# Fitting a nanobody to a helix-and-loop site on a Pseudoalteromonas protein

This site poses a mixed chemical problem. Greasy methionine and phenylalanine side chains sit among polar groups on helices and an adjoining loop, so a binder has to cover the former while finding hydrogen-bond partners for the latter. The target is an orphan protein from Pseudoalteromonas tunicata, possibly just one domain of it.

Target sequence: MKMKKLTIAVITSIATMATLSVNAASFEATNNSLETNLCMVAATGDTSQFYRTLRQQQREIRDVAKSVHCNGVSIAKFAKEHGATQIAKKLARFQ

Starting nanobody: QVQLQESGGGLEQAGDSLRLSCAASGLTSDTIVLGWFRQAPGKEREFVAYILVPGGGTYYTNSVKGRFTISRDNAKNTVYLQMNSLKPEDTAVYYCARSRSVNKLYSAGGYDYWGQGTQVTVSS

This is the structural model for those sequences.
Amino acid sequence: MKMKKLTIAVITSIATMATLSVNAASFEATNNSLETNLCMVAATGDTSQFYRTLRQQQREIRDVAKSVHCNGVSIAKFAKEHGATQIAKKLARFQ
Amino acid sequence: QVQLQESGGGLEQAGDSLRLSCAASGLTSDTIVLGWFRQAPGKEREFVAYILVPGGGTYYTNSVKGRFTISRDNAKNTVYLQMNSLKPEDTAVYYCARSRSVNKLYSAGGYDYWGQGTQVTVSS
């Protein structure tokens, strides 16, 4: 479940330095969760779920292959390390 | 509060098998990784294996591949390390650890909670 709480609690009607700090922290935390989810799903080897996750996050596989890192390595290498051979091959083609 | 308690350590002979358990309590829903590290006397803690809590993906350090198996019982919040074909080089204190990130998984610095450790001694 449960992406229902991704609403950024940004109160744009208040122009304070604290407001900017909250926006930055909320954005960074959201991105870390989304990339962690891509890493986890890639490592499962479930190709259908991986493509569903890409669609849900509105991410293209080419961009993910180039920019997402898991445990300090590319998501393709991370998938390969966990035996997710089909997903690793798909990702490697776009590097 | 997260608490991890290892058990199952002991004295074994080379070639024997041993199963370690890590009872976890207070795990939060943002737990990503449960892992095993070991520390031989005079050495730094070294990575042994981890399991990704979502999806169950596993990874092992090279020296234990094919001999050790990490697994998890979600209903009991327990992680196991099945150690087969034990060697004297496996002698160490074994630690269970938790991470909320997929980063730095091969180093102790990537883990924010640790158990107290259980001694495994393998004689030739």
């Amino acid at each position: 479940m449960k992406m229902k709480k991704l609403t950024i609690a940004v109160i744009t009607s208040i122009a304070t330095m604290a407001t900017l700090s909250v926006n930055a922290a909320s954005f960074e935390a959201t991105n870390n969760s989304l990339e962690t989810n891509l890493c986890m799903v890639a490592a499962t080897g479930d190709t259908s779920q991986f493509y569903r996750t890409l669609r849900q996050q509105q991410r293209e596989i080419r961009d993910v292959a180039k920019s997402v890192h898991c445990n300090g390595v590319s998501i393709a290498k991370f998938a390969k390390e966990h035996g997710a051979t089909q997903i690793a091959k798909k990702l490697a083609r776009f590097q | 509060q997260v608490q991890l308690q290892e058990s199952g350590g002991g004295l074994e002979q080379a070639g024997d098998s041993l199963r370690l358990s890590c009872a976890a309590s207070g795990l939060t829903s943002d737990t990503i990784v449960l892992g095993w590290f070991r520390q031989a006397p005079g050495k730094e803690r070294e990575f042994v294996a981890y399991i990704l809590v979502p999806g169950g993906g596993t990874y092992y350090t090279n020296s234990v591949k094919g001999r050790f198996t990490i697994s998890r019982d979600n209903a009991k919040n327990t992680v196991y390390l099945q150690m087969n074909s034990l060697k004297p080089e496996d002698t160490a204190v074994y630690y269970c650890a938790r991470s909320r990130s997929v980063n730095k998984l091969y180093s102790a610095g990537g883990y924010d909670y640790w158990g107290q450790g259980t001694q495994v001694t393998v004689s030739s």

Nothing here is measured in a lab: the structures are predicted, and each outcome is computed from them. Numbering runs sequentially along each chain, without an antibody scheme. Each trial is compared with the reference, meaning the best design so far.

## CDR3 and CDR2 around target N71 and F78

The first trial is V102→Y in CDR3. The valine packs against target C39 and C70 and makes a backbone-to-backbone hydrogen bond with N71. The substitution is expected to hurt. The variant cannot be placed confidently on the target, perhaps because the ring needs more room than this spot offers.

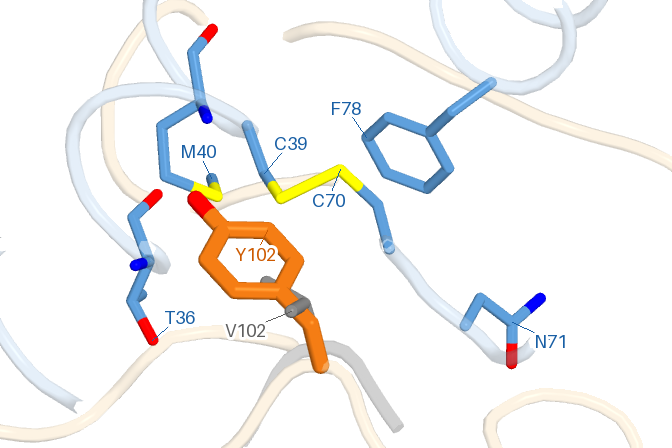
V102→Y near target C39, C70 and N71, with the old side chain gray, the new one orange and target residues blue. Each close-up shows one of several predicted models, with close polar atoms joined by dashes; some don't hold up in repeat predictions, and the text doesn't count them.

In CDR2, L52→F replaces a leucine resting on target F78. The predicted effect is neutral. The phenylalanine touches both M40 and F78, and binder Y59 reaches target H82, but binder I32 and V102 lose contact with T36 and C39, respectively. The gains and losses probably cancel, and leucine stays.

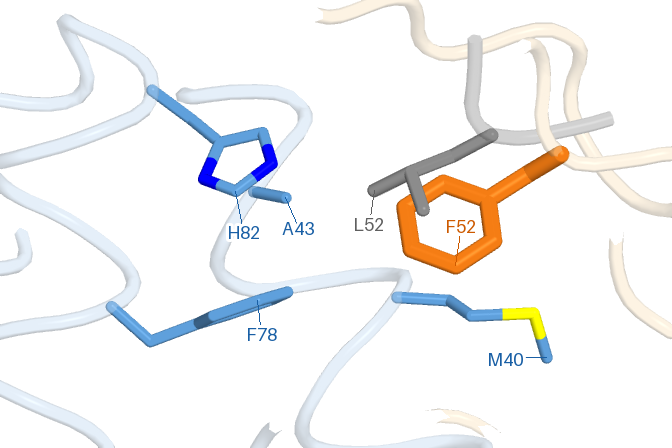
L52→F beside target M40 and F78.

L105→F changes a CDR3 residue that lies against target N71 and hydrogen-bonds to it through its backbone. This is expected to hurt. No reliable pose emerges; a rigid ring may sit less comfortably than leucine against the target loop.

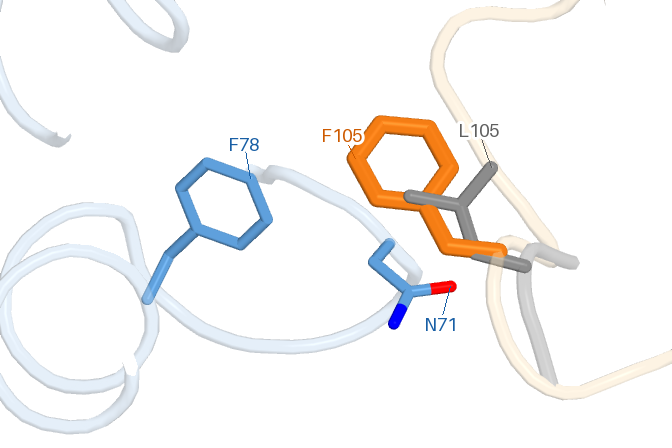
L105→F with target N71 and F78.

Next comes G57→S in CDR2, where the glycine only grazes target H82. The substitution is expected to help, and it enters the reference. Serine packs against target A43 and hydrogen-bonds to its backbone. A short hydroxyl side chain seems well suited to reaching that polar group without adding much bulk.

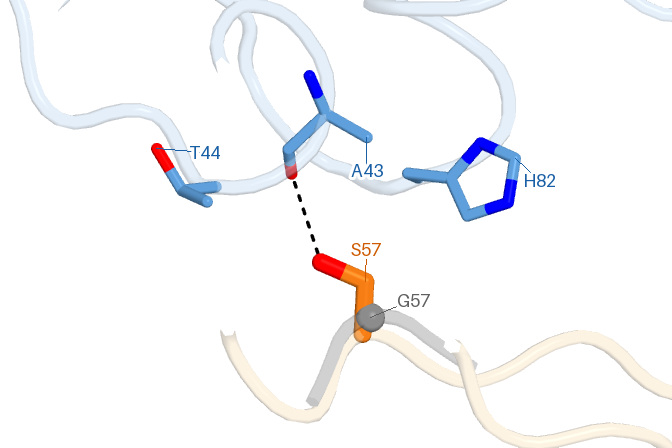
G57→S near target A43, T44 and H82.

Binder Y106 both hydrogen-bonds to target N71 and packs against it. Trying Y106→L is expected to hurt, and leaves the binding pose uncertain. Leucine keeps hydrophobic character but has neither ring nor hydroxyl, so it probably cannot do both jobs.

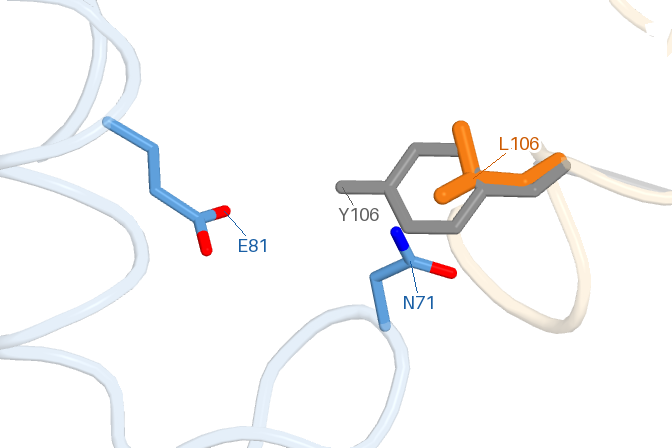
Y106→L beside target N71 and E81.

## CDR2 along the M40–T44 helix

G55→P alters a binder glycine that just brushes target T44. It is expected to hurt, even though proline packs against M40 and T44. The contacts do not explain this; proline may restrict a backbone that needs glycine's freedom.

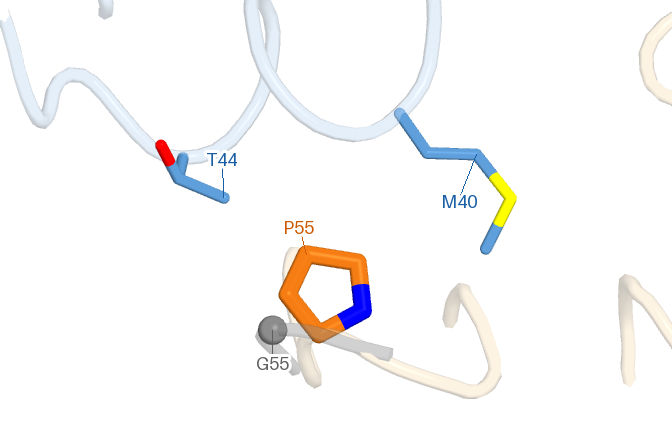
G55→P against target M40 and T44.

S57→Y replaces the serine that contacts target A43 and bonds to its backbone. This one is expected to hurt badly, with no dependable pose. Tyrosine also has a hydroxyl, but carries it beyond a large ring that probably cannot fit so close to the helix.

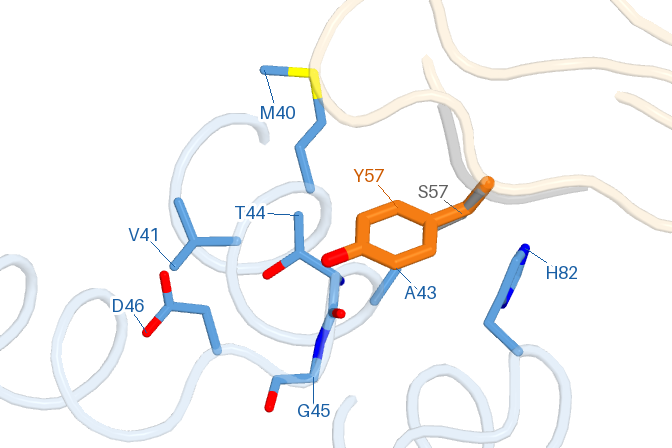
S57→Y near target A43, T44 and H82.

## Both loops, from target T36 to H82

In the current reference, binder V102 packs on target T36 and C39 and keeps its backbone bond to N71. V102→M is expected to make little difference, so valine remains. Methionine retains T36 and the backbone bond while trading C39 for F78. Binder Y59 gains contact with target H82, but binder N103 loses its hydrogen bond to the N71 backbone. The flexible chain appears to fit, with no net benefit.

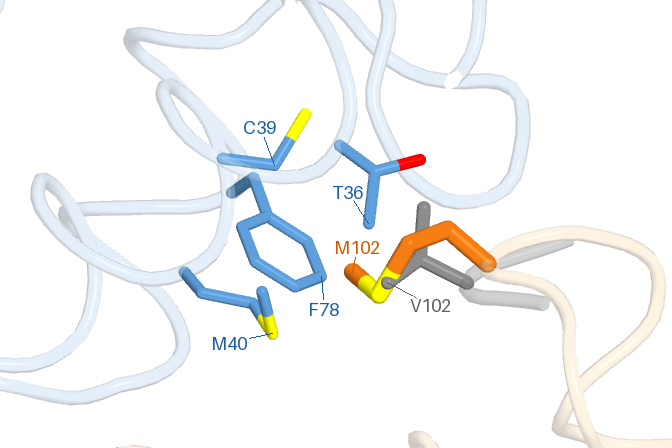
V102→M among target T36, C39, M40 and F78.

Y106→D again removes the tyrosine that packs against and bonds to target N71. It is expected to hurt severely, and the pose becomes unreliable. Aspartate loses the ring's reach and brings negative charge near target E81, which could explain why it fares worse than leucine.

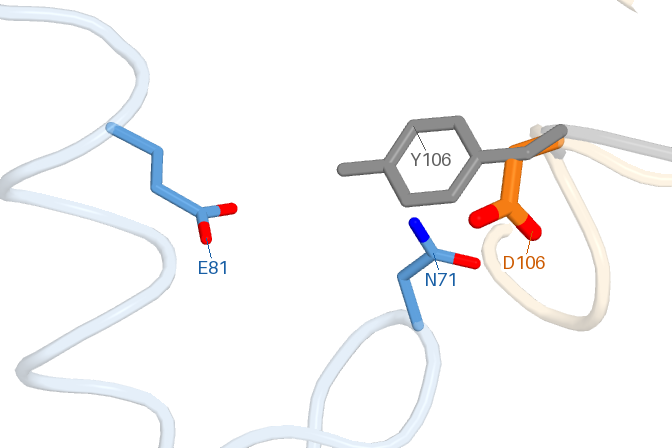
Y106→D with target N71 and E81.

Binder Y59, in CDR2, leans on target E81. The substitution Y59→D is expected to hurt. There is no trustworthy pose to inspect, but replacing a broad packing surface with an acid beside a glutamate is a plausible cause.

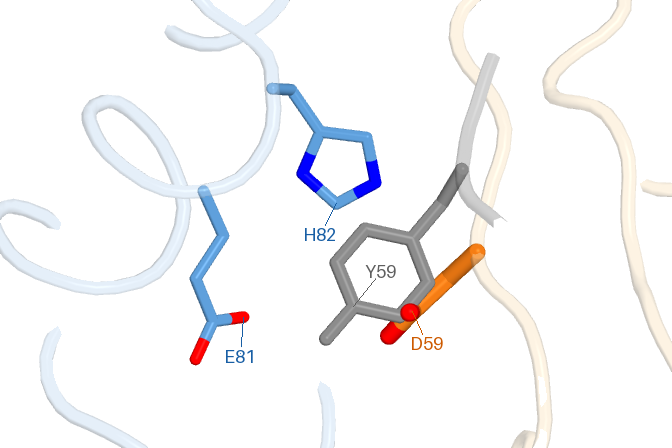
Y59→D near target E81 and H82.

G55→N revisits the glycine at the edge of target T44. It is expected to hurt. Asparagine packs on T44 and hydrogen-bonds to the M40 backbone, but binder L52 comes away from target F78. Since proline also adds contacts and also fares worse, a side chain here may disturb how CDR2 sits.

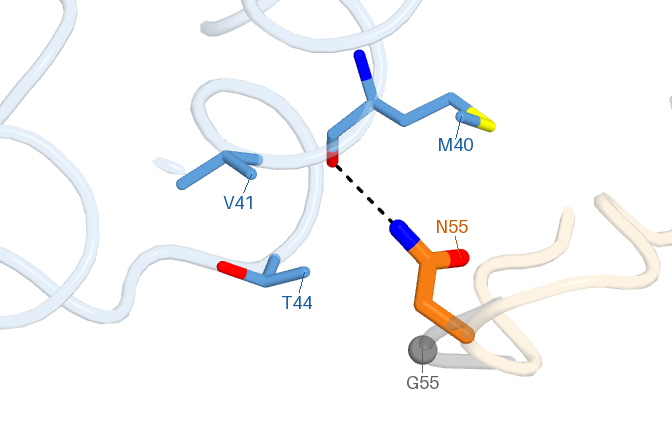
G55→N beside target M40, V41 and T44.

Y50→D changes the CDR2 tyrosine that hydrogen-bonds to target H82. This is expected to hurt a great deal, and no convincing pose results. Although aspartate can bond to histidine, it is probably too short here, and its charge would be costly to bury.

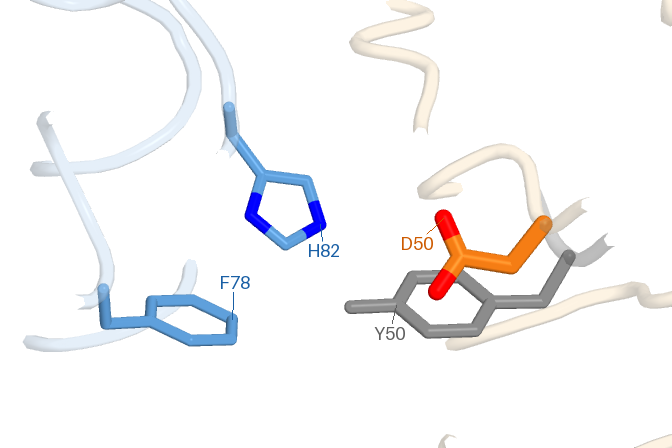
Y50→D with target F78 and H82.

## The T36–M40 helix and the N71 loop

V102→F replaces the valine packed against target T36 and C39, with its backbone bonded to N71. The substitution is expected to hurt. As with tyrosine, the pose is uncertain, which suggests that the ring itself is the trouble, with or without a hydroxyl.

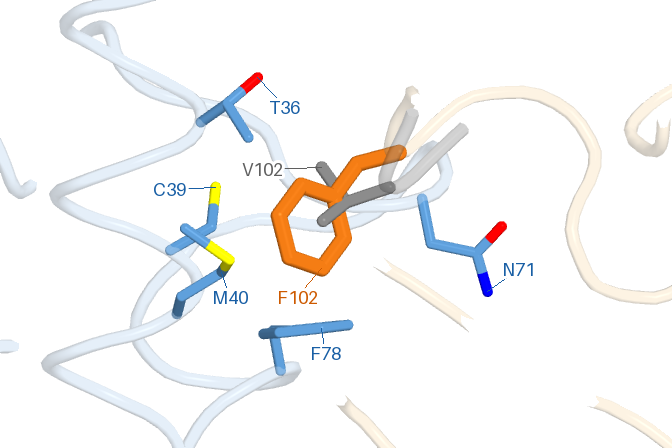
V102→F among target T36, C39, N71 and F78.

V102→I starts from the same valine and the same contacts. It is expected to help, and isoleucine joins S57 in the reference. It packs on target T36 and F78 and preserves the backbone bond to N71. Methionine reaches those same residues, so these contacts alone do not explain the gain. Isoleucine may add reach while keeping valine's β-branched stiffness, and binder N103 holds on to its hydrogen bond.

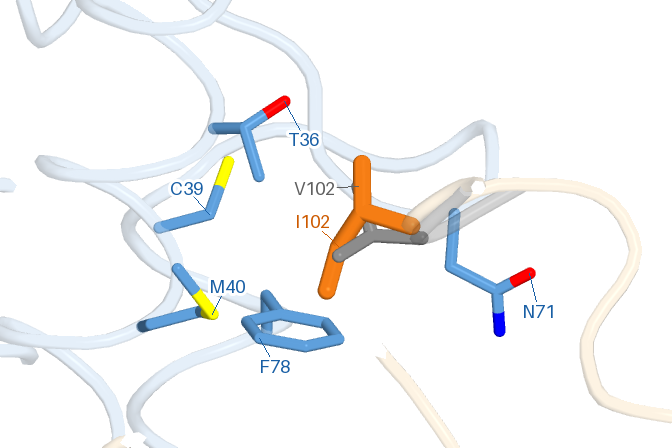
V102→I among target T36, C39, N71 and F78.

P54→K changes a CDR2 proline that sits on target M40. It is expected to help greatly and is carried forward. Lysine still covers M40 and now packs against and hydrogen-bonds to N37. The pose shifts, and binder I102 gains contact with target C39. Lysine's hydrocarbon stem and polar tip seem to match this methionine–asparagine pair, though releasing proline's constraint may also contribute.

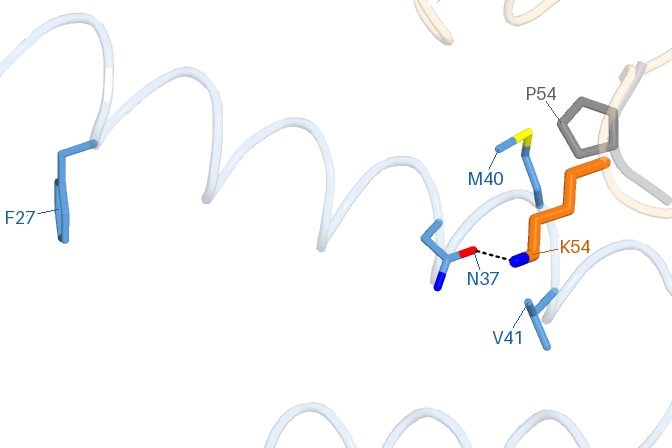
P54→K near target N37, M40 and V41.

Binder K104 hydrogen-bonds to target N71 through its backbone. K104→N is expected to leave binding about the same, so lysine is kept. Asparagine makes the same bond, as one would expect for a contact that needs no particular side chain.

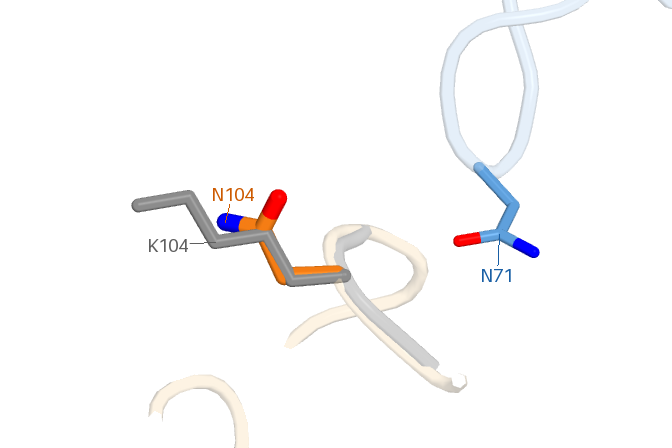
K104→N beside target N71.

## The assembled interface

The best design carries P54→K/G57→S/V102→I. It is expected to bind far better than the starting nanobody, and its interface is predicted with confidence.

Final nanobody: QVQLQESGGGLEQAGDSLRLSCAASGLTSDTIVLGWFRQAPGKEREFVAYILVKGGSTYYTNSVKGRFTISRDNAKNTVYLQMNSLKPEDTAVYYCARSRSINKLYSAGGYDYWGQGTQVTVSS

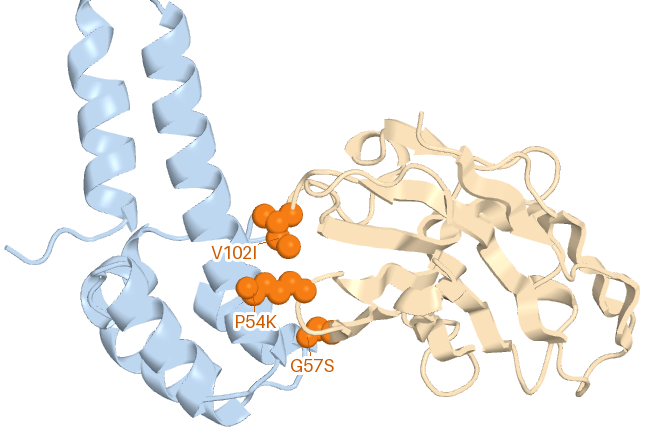
The whole final complex, with the target pale blue, the binder pale orange and the side chains that differ from the start as orange spheres.

The predictions favor hydrophobic cover over target T36, C39, M40 and F78, supplied by binder I32, L52 and I102. Position 102 does best with a medium, branched aliphatic side chain. Along the same helix, they favor lysine at binder 54 to span target M40 and N37, and a small hydroxyl at 57, which in the final model bonds to the backbones of A43 and T44.

Target N71 is held by hydrogen bonds from binder residues 102–106, many involving backbone, and position 104 accepts either lysine or asparagine. Tyrosine is favored at binder 50 for bonding to target H82, at 59 for packing on E81, and at 106 for bonding to N71 and E81. The models argue against acids at those three tyrosines, against aromatic rings at 57, 102 and 105, and against giving up G55 merely to add contacts.